# Predicted effects of sequence replacements in a nanobody against phage glutaredoxin protein

The target is phage glutaredoxin protein, and the binder is a nanobody; each chain is numbered sequentially from its first residue.

Target sequence: MNETKYLLFGSPTCMPCKNLKGILPVMNFEFEYKDVFENPELAAEHMVMSTPTMVKFVNGEKVATKVGQGEIMKFVDEEQNK

Starting nanobody sequence: QVQLVESGGGLVQAGGSLRLSCAASGYILNALIMGWFRQAPGKEREGVAAMIIRTDTPLYADSVKGRFTISRDKGKNTVYLQMDSLKPEDTATYYCAALVMTGRQPDNGHWGQGTQVTVSS

Predicted complex (target, then binder):
């Protein structure tokens, strides 16, 4: 069985990030939030240069990266209809 | 406001070297991460190298490890990408990018206009 994990990189000044943090739990979408200011090493490891950015992992391997609220919402919708 | 300008691109034969520069204007001390991305025609933009500015910690994509080196000049607002052992598949437009944190300001990424690197076989 594969372990799937989603990281959402954001920042305190990022309104689209705040929107996603509020919306995704209501959609029952499970994710971990990572503030890039508090986690610069993790953000750099995944080449995160803008927020919001969502990264999907399967068994510890990065399999997808989506940048921006619109692309992330589309991705989440696709993930939940699988 | 941070503005980024890339330079140093060009045409080089396989096995050759190029050094890219990214000159930043504005207050770069608020940059958290600076990095290099590339995009070949018909492909998605991909990360190549990044540096955590506070600690000078470099990180690399697997495809360039051992061949590319990111560095910066602490006395200038300039980040470099030394590209050695170049291959035709390294052909792309190379972009400098920065993740900047300015308190209450949006921390959207800042991108340069790009510089072309062409590696002939």

All structures here are computed models, and whether a replacement strengthens, weakens or preserves binding is likewise judged by calculation, not by measurement.

## 1. L99F and G109Y

This variant carries two CDR3 replacements, L99F and G109Y. It ranks far lower than the starting design, which remains the running best. In that design, binder Leu99 lies against target Val36 and Met49, which are loop residues, while binder Gly109 makes only slight contact with target Met49 and Ser50. The model does not place either new aromatic side chain with confidence, so no replacement contacts can be read. Both edits add considerable bulk, and a likely reason for the drop is that this part of the interface has little room for it. The pair does not show which edit matters more.

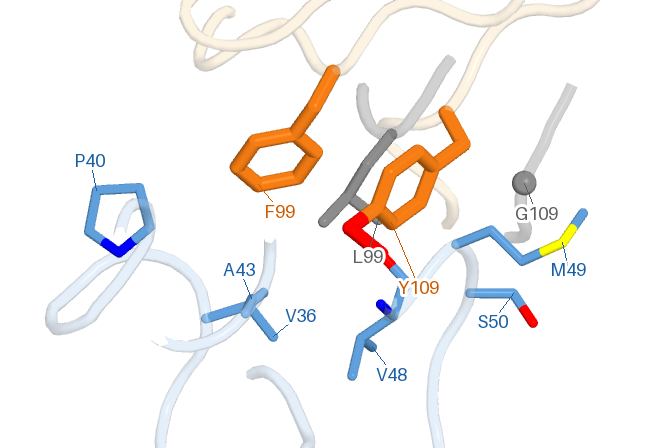
Close-up of L99F and G109Y, with the old side chains in gray, the new ones in orange and target residues, including Val36, Met49 and Ser50, in blue. In every panel, a dashed line is a polar contact in that particular model; the text counts only contacts that most of the models share.

## 2. L32W, A50G and D107M

Here the replacements are L32W in CDR1, A50G in CDR2 and D107M in CDR3. The variant is a far poorer predicted binder than the running best, which stays as it was. Before the change, binder Leu32 rests on target Val36, Phe37 and Pro40, binder Ala50 lightly meets target Ala44, Met47 and Met49, and binder Asp107 hydrogen-bonds to target Ser11. None of the three new residues has a reliable modelled position. One plausible contribution is the loss of the hydrogen bond to Ser11, since the methionine side chain is nonpolar. With three edits made together, the result cannot be assigned to any one of them.

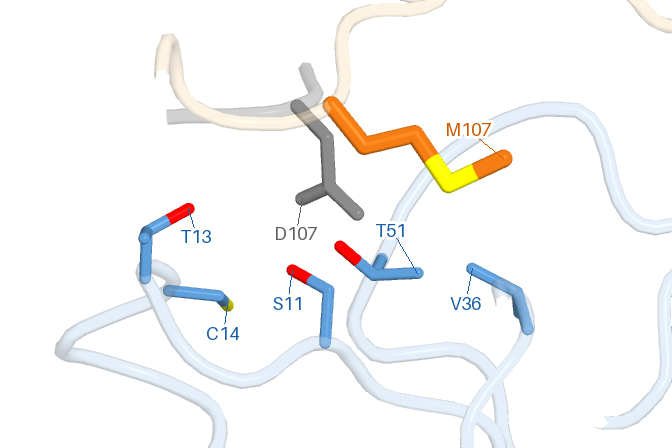
Close-up of D107M, with target residues including Ser11, Val36 and Thr51.

## 3. D107N

The single replacement D107N, in CDR3, is expected to leave affinity about the same, and the running best is kept. The contacts do change. Binder Asp107 hydrogen-bonds to target Ser11, whereas Asn107 is modelled with a hydrogen bond between its own backbone and that of target Thr51. Asparagine is close to aspartate in size and remains polar but has no negative charge, so the even result suggests that the charge itself contributes little here.

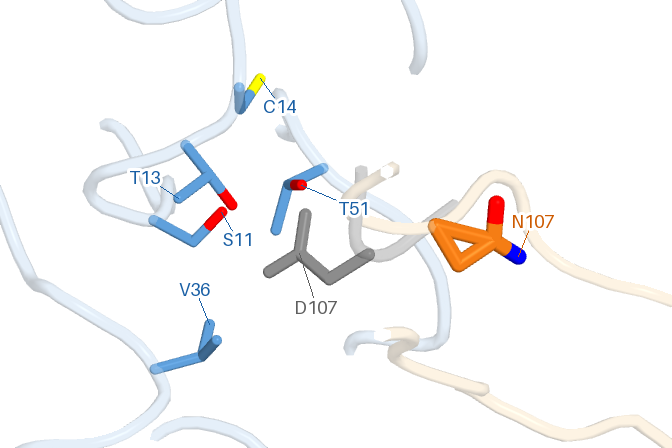
Close-up of D107N, with target residues including Ser11 and Thr51.

## 4. L59I, P106S and D107V

This variant combines L59I in CDR2 with P106S and D107V in CDR3. It ranks higher than the running best and replaces it, so all three edits are carried forward. Binder residue 59 keeps its place against target Ala44 and Glu45, on a helix, after leucine becomes isoleucine. Binder Pro106 only skims target Thr13, but Ser106 hydrogen-bonds to it. At 107, the aspartate's hydrogen bond to target Ser11 gives way to valine resting on target Val36 and Phe37. Elsewhere, binder Ala50 gains contact with target Met47 and binder Gln105 with target Pro12, while binder Leu32 no longer lies against target Phe37.

A nonpolar valine beside Val36 and Phe37 is chemically well matched, which may account for part of the gain. The three edits arrive together, however, so none can be credited alone.

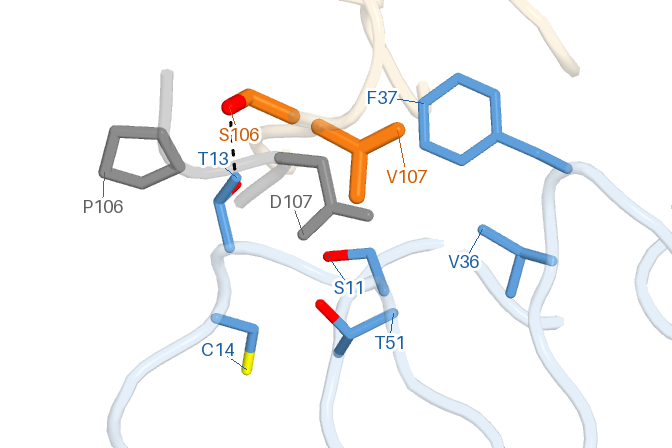
Close-up of P106S and D107V, with target residues including Thr13, Val36 and Phe37.

## 5. G109Y

G109Y is tested here by itself, in CDR3 of the new running best. The calculation disfavors it, and Gly109 is retained. The glycine makes only light contact with target Met49, and the tyrosine has no dependable modelled position. The large aromatic ring probably fits poorly where a residue without a side chain sits. This trial isolates the replacement that was paired with L99F earlier, and shows that G109Y is unfavorable in the calculation without that partner.

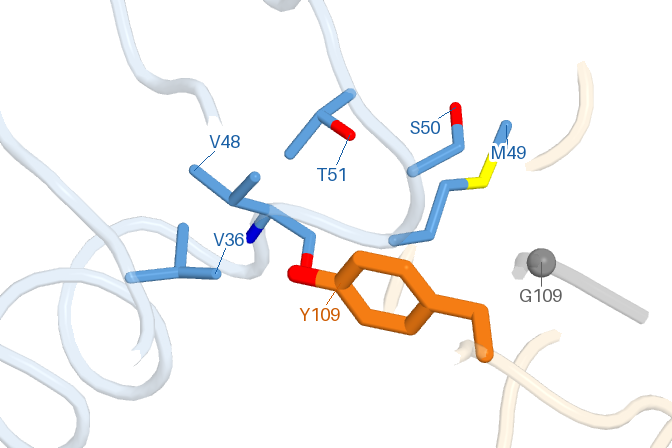
Close-up of G109Y, with target residues including Met49, Ser50 and Thr51.

## 6. I33V and R104H

The replacements are I33V in CDR1 and R104H in CDR3. Together they are expected to reduce affinity, so the running best does not change. Binder Ile33 rests on target Ala43, Ala44 and Met49; Val33 keeps Ala44 and Met49 but no longer reaches Ala43. At 104, the slight contact shifts from target Phe37 for arginine to target Thr13 for histidine. Valine is smaller than isoleucine, so reduced nonpolar contact with the helix is a reasonable explanation, although R104H may also contribute.

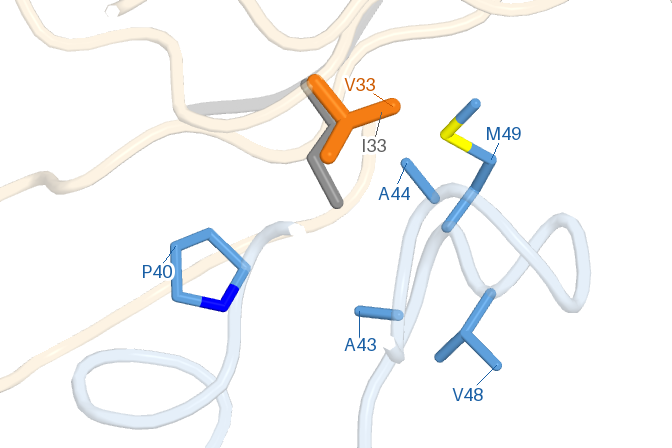
Close-up of I33V, with target residues including Ala43, Ala44 and Met49.

## 7. S106I

S106I changes one CDR3 residue, and the variant is a poorer predicted binder than the running best, which keeps Ser106. The serine hydrogen-bonds to target Thr13. The isoleucine only brushes Thr13 and target Phe37, and the neighboring binder Gln105 loses a hydrogen bond that its backbone makes to Thr13. Contact between binder Ala50 and target Met47 also disappears. An isoleucine side chain cannot form hydrogen bonds, which probably makes it a weaker partner for the polar Thr13.

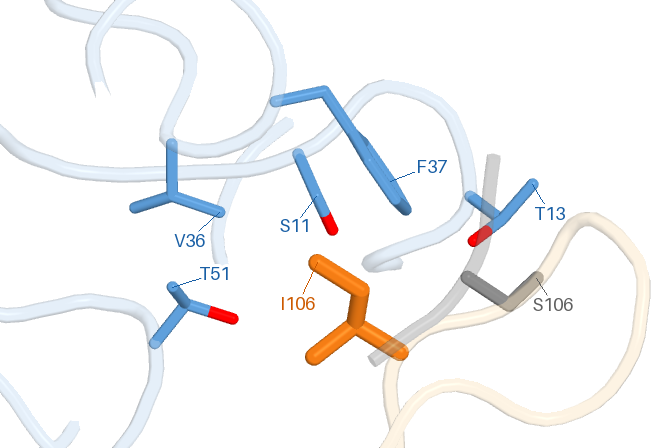
Close-up of S106I, with target residues including Thr13 and Phe37.

## 8. V107Y

At CDR3 position 107, V107Y ranks lower than the running best, and the valine is kept. Both side chains are modelled against the same target residues, Val36 and Phe37, so the listed contacts do not explain the difference. Tyrosine is larger than valine and carries a polar hydroxyl group; one possibility is that this nonpolar site accommodates it less comfortably.

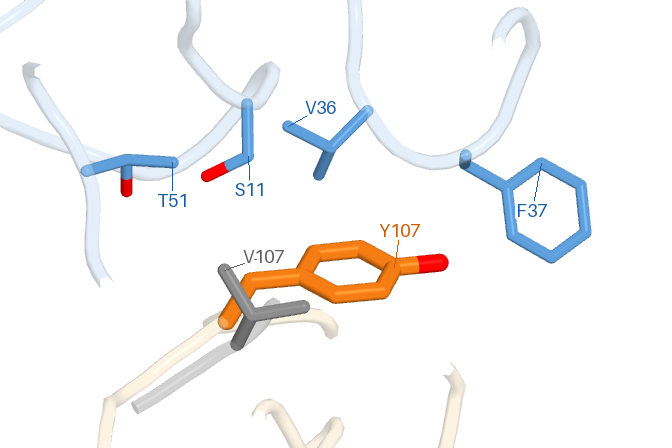
Close-up of V107Y, with target residues including Val36 and Phe37.

## 9. I33T and G103Q

This variant pairs I33T in CDR1 with G103Q in CDR3. The calculation disfavors the combination, and neither edit is retained. Binder Thr33 still lies against target Ala44 and Met49 but loses the contact that Ile33 makes with target Ala43. Binder Gly103 lightly meets target Phe37, while Gln103 has no steady contact with the target. Farther along the interface, binder Leu32 comes away from target Val36, and binder Ser106 loses its hydrogen bond to target Thr13. Threonine is more polar than isoleucine, which may suit the alanine-lined helix less well, but the effect of G103Q is not separated.

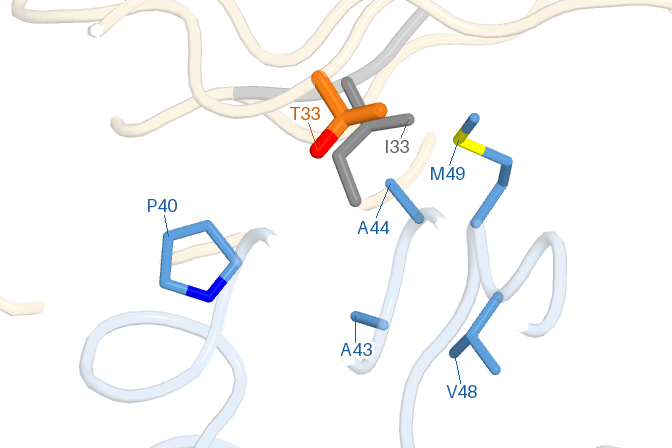
Close-up of I33T, with target residues including Ala43, Ala44 and Met49.

## 10. G35F

The single replacement G35F, in CDR1, is expected to enhance affinity, and the variant becomes the running best. Binder Gly35 makes only marginal contact with target Met49, whereas Phe35 rests on both Met47 and Met49 in the target loop. Other contacts shift as well: binder Ile59 reaches target Glu41, Gln105 lies against target Thr13, and Trp111 meets Met49. In exchange, binder Ile33 loses contact with Met49, and binder Leu99 with target Val36. The likely benefit is the added nonpolar, aromatic surface beside the two methionines. Because this edit stands alone, the predicted gain belongs to it.

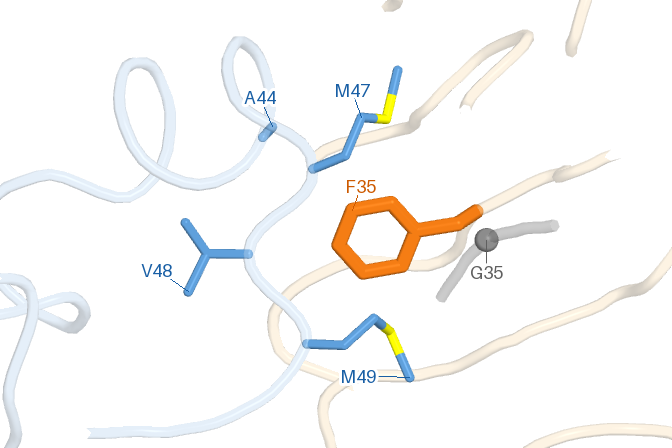
Close-up of G35F, with target residues including Met47 and Met49.

## 11. I33V

I33V is now tried without a partner, in the running best that contains Phe35. It ranks lower, and Ile33 stays. The isoleucine lies against target Ala43 and Ala44, while the valine retains only Ala44. Binder Ile59 also loses its contact with target Glu41. As before, valine's smaller size offers a simple explanation for the weaker predicted binding. The trial shows that I33V is unfavorable in this design even without R104H.

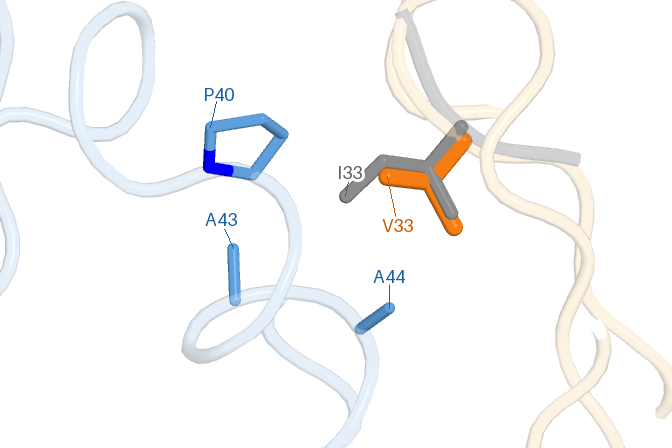
Close-up of I33V, with target residues Pro40, Ala43 and Ala44.

## 12. I33L, A97S and Q105E

Three replacements are combined: I33L in CDR1, with A97S and Q105E in CDR3. The variant ranks far lower than the running best, which is unchanged. Binder Leu33 keeps the isoleucine's contacts with target Ala43 and Ala44. Ser97 only grazes target Met49, where Ala97 rests more fully. The clearest change is at 105: the glutamine lies against target Thr13 and hydrogen-bonds to it through its backbone, but the glutamate retains only slight contact.

Binder Leu32 also loses target Pro40 while gaining Phe37, Phe35 gains Val48, Phe37 of the binder framework loses target Met47, and Ile52 loses target Ala44. Loss of the hydrogen bonding at Thr13 may contribute to the large drop, but the three edits cannot be separated.

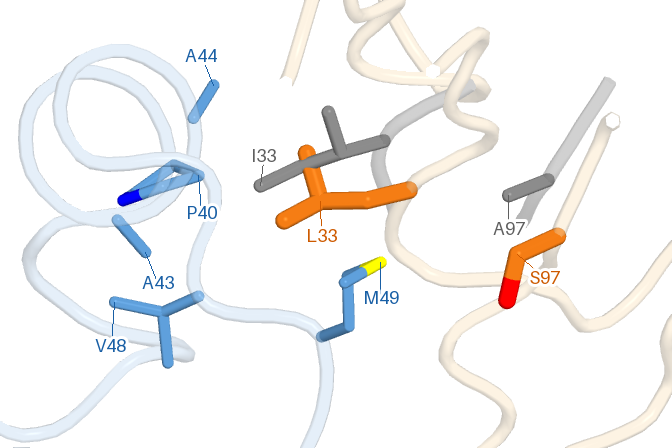
Close-up of I33L and A97S, with target residues including Ala43, Ala44 and Met49.

## 13. F35G and R54S

F35G, in CDR1, returns position 35 to glycine, and R54S alters CDR2. The pair is a poorer predicted binder than the running best, so Phe35 and Arg54 remain. Binder Phe35 lies against target Met47 and Met49, whereas Gly35 only touches Met49 lightly. Neither Arg54 nor Ser54 has a steady target contact. Binder Ile33 regains Met49 and Leu99 regains target Val36, but binder Leu32 loses target Pro40, Ile59 loses Glu41, and Gln105 loses its side-by-side contact with Thr13. Removal of the aromatic side chain is the likelier cause, though R54S changes at the same time.

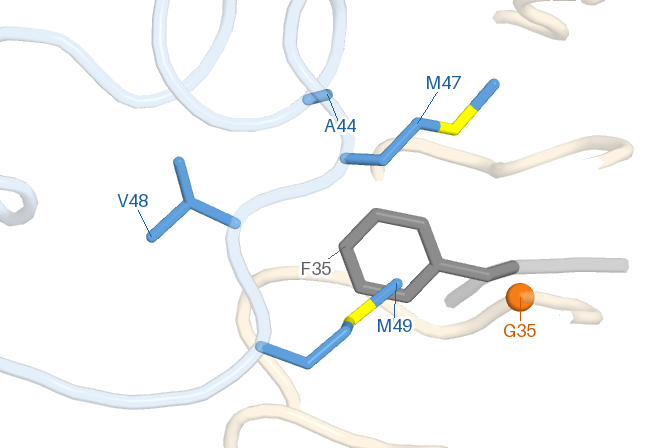
Close-up of F35G, with target residues including Met47 and Met49.

## 14. I33G, Q105S and S106V

The variant carries I33G in CDR1, together with Q105S and S106V in CDR3. It is strongly disfavored by the calculation, and the running best is retained. In that design, binder Ile33 rests on target Ala43 and Ala44, Gln105 lies against target Thr13 and hydrogen-bonds to it through its backbone, and Ser106 makes slight contact with Thr13 and Phe37. None of the new residues is placed reliably. Glycine removes the entire nonpolar side chain at 33, a plausible part of the loss, but the separate effects remain unknown.

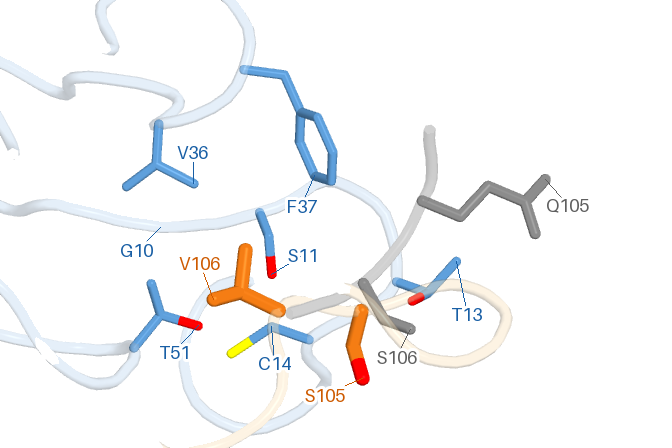
Close-up of Q105S and S106V, with the variant laid onto the earlier design's pose and target residues including Thr13 and Phe37.

## 15. I52V and Q105T

I52V, in CDR2, is paired with Q105T, in CDR3. This variant is a better predicted binder and becomes the running best, with both edits carried forward. Binder Val52 keeps the contacts of Ile52 with target Pro40 and Glu41 but gives up Ala44. Thr105 retains the backbone hydrogen bonding to target Thr13 and its place beside that residue, and adds contact with target Pro12. Binder Thr57 also comes to rest on Glu41. The compact threonine may suit the Pro12 and Thr13 loop, but the gain cannot be divided between the two replacements.

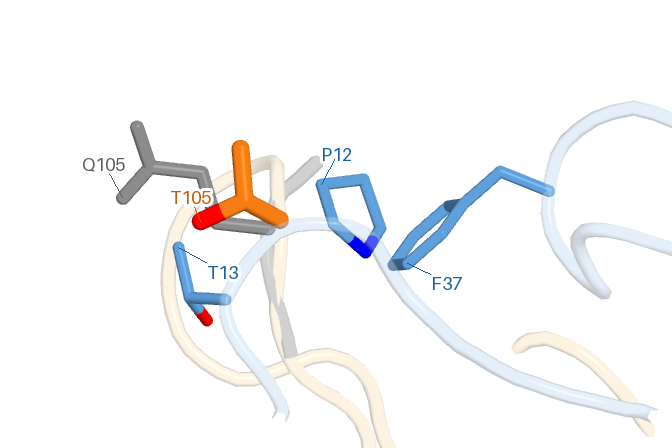
Close-up of Q105T, with target residues Pro12, Thr13 and Phe37.

## 16. F35G

F35G is examined alone in the updated running best. It is expected to reduce affinity, and Phe35 is kept. The phenylalanine's broad contact with target Met47 and Met49 shrinks to a light touch on Met49. Although binder Ile33 gains Met49 and Leu99 gains target Val36, binder Ala50 loses Ala44, Thr57 loses Glu41, and Thr105 no longer lies against Thr13. The missing aromatic surface is again the probable reason. Without R54S present, the result supports a favorable role for Phe35 itself.

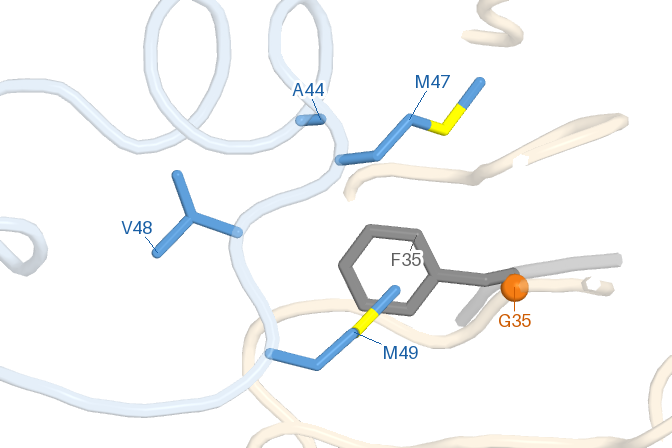
Close-up of F35G, with target residues including Met47 and Met49.

## 17. A98E

The CDR3 replacement A98E ranks lower than the running best, and Ala98 remains. Both alanine and glutamate make only slight contact with target Met49, so the contacts do not account for the result. Glutamate brings a negative charge and a longer side chain; that charge may be poorly placed near a nonpolar methionine, but the model offers no clear support for a specific cause.

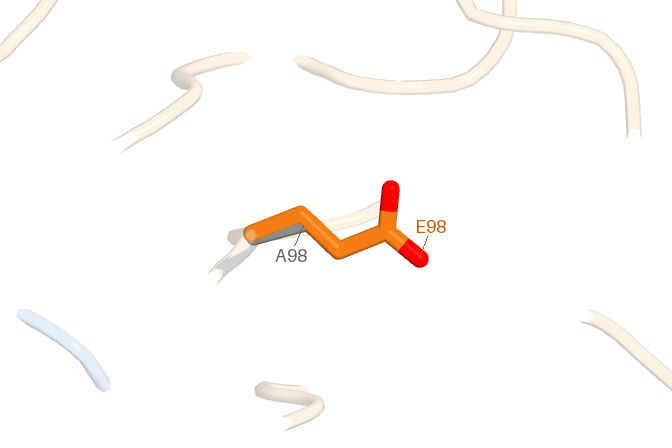
Close-up of A98E, with no target residue close enough to be drawn.

## 18. L32M, R104S and G109S

This variant joins L32M in CDR1 to R104S and G109S in CDR3. It is a far poorer predicted binder, and none of its edits is retained. Binder Met32 keeps target Val36 but exchanges Pro40 for Phe37. Residue 104 makes the same slight contact with target Phe37 as either arginine or serine. Ser109 meets target Met49 more fully than Gly109 does, and binder Thr55 gains a hydrogen bond to target Glu41. Against these gains, binder Ala50 loses Met47 and Val107 loses Val36. Less nonpolar contact in those places may matter, but the edits are not separated here.

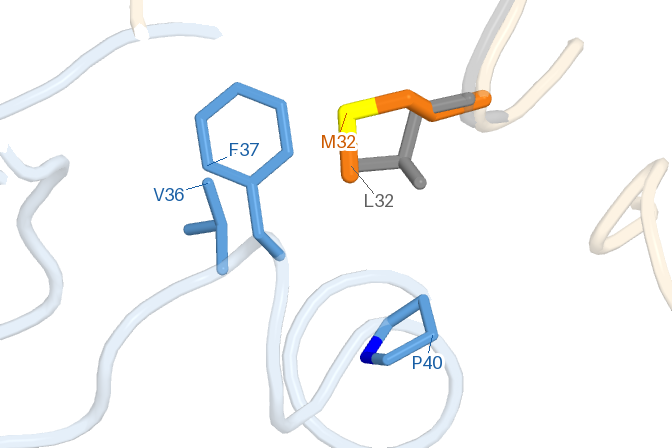
Close-up of L32M, with target residues Val36, Phe37 and Pro40.

## 19. G109S

G109S is assessed by itself in CDR3. The calculation disfavors it, leaving Gly109 in the running best. Binder Ser109 lies more fully against target Met49, and binder Thr55 gains a hydrogen bond to target Glu41, yet binder Ala50 loses contact with target Met47. The added contacts therefore do not translate into a better prediction. A polar side chain beside methionine may be a poor match. The replacement is unfavorable without L32M and R104S, although the drop is less severe than for the three together.

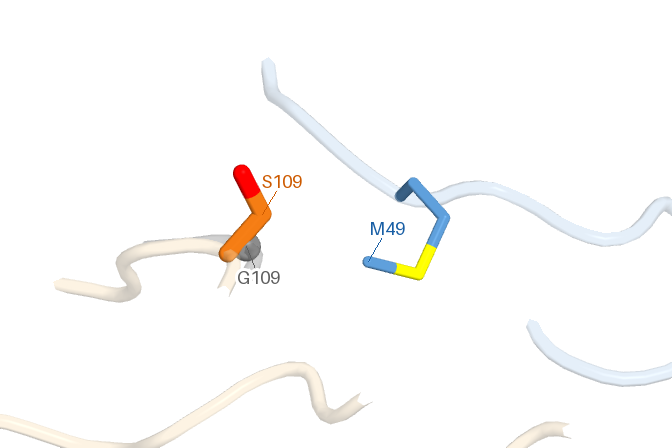
Close-up of G109S, with target residue Met49.

## Overall best design

The overall best is the variant from trial 15, which ranks far higher than the starting design. It combines G35F, I52V, L59I, Q105T, P106S and D107V, and its interface is modelled with confidence.

Final nanobody sequence: QVQLVESGGGLVQAGGSLRLSCAASGYILNALIMFWFRQAPGKEREGVAAMVIRTDTPIYADSVKGRFTISRDKGKNTVYLQMDSLKPEDTATYYCAALVMTGRTSVNGHWGQGTQVTVSS

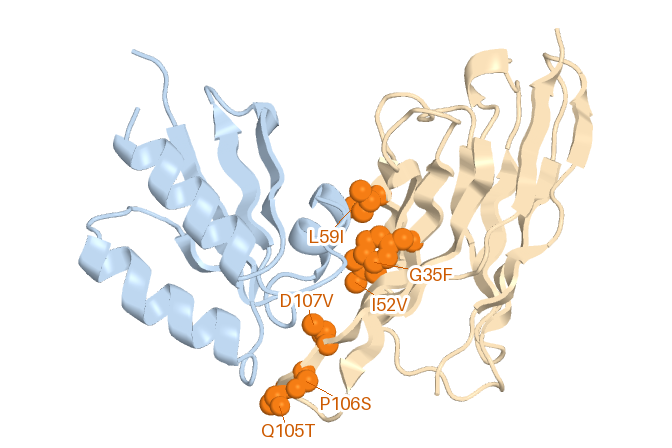
The whole final complex, with the target in pale blue, the binder in pale orange and the side chains that differ from the start shown as orange spheres.

## What this target favors in a binder

The predictions favor a largely nonpolar binder surface with a small polar patch. The best-supported feature is Phe35, placed against target Met47 and Met49: introducing it raises the ranking, and removing it alone lowers the ranking. Ile33 suits the helix at Ala43 and Ala44. Valine is disfavored there on its own, while threonine, leucine and glycine appear only in losing combinations, so their individual effects are less certain.

Along target Val36, Phe37 and Pro40, the final design uses Leu32 and Val107. Valine at 107 is preferred to tyrosine, but its advantage over aspartate is seen only alongside other edits. Tryptophan and methionine at 32 likewise occur only in losing combinations. Val52 and Ile59 provide compact nonpolar contacts near the helix, without separate proof of their benefit.

Near target Thr13, the predictions favor a residue at 105 that keeps its backbone hydrogen bonding, as threonine does, and serine rather than isoleucine at 106. Glutamate and serine at 105 accompany large losses, but never alone. Position 109 is best left as glycine, since both tyrosine and serine are unfavorable by themselves, and a charged glutamate at 98 is also best avoided. Added contact alone is not a reliable guide: G109S gains contacts and still ranks lower.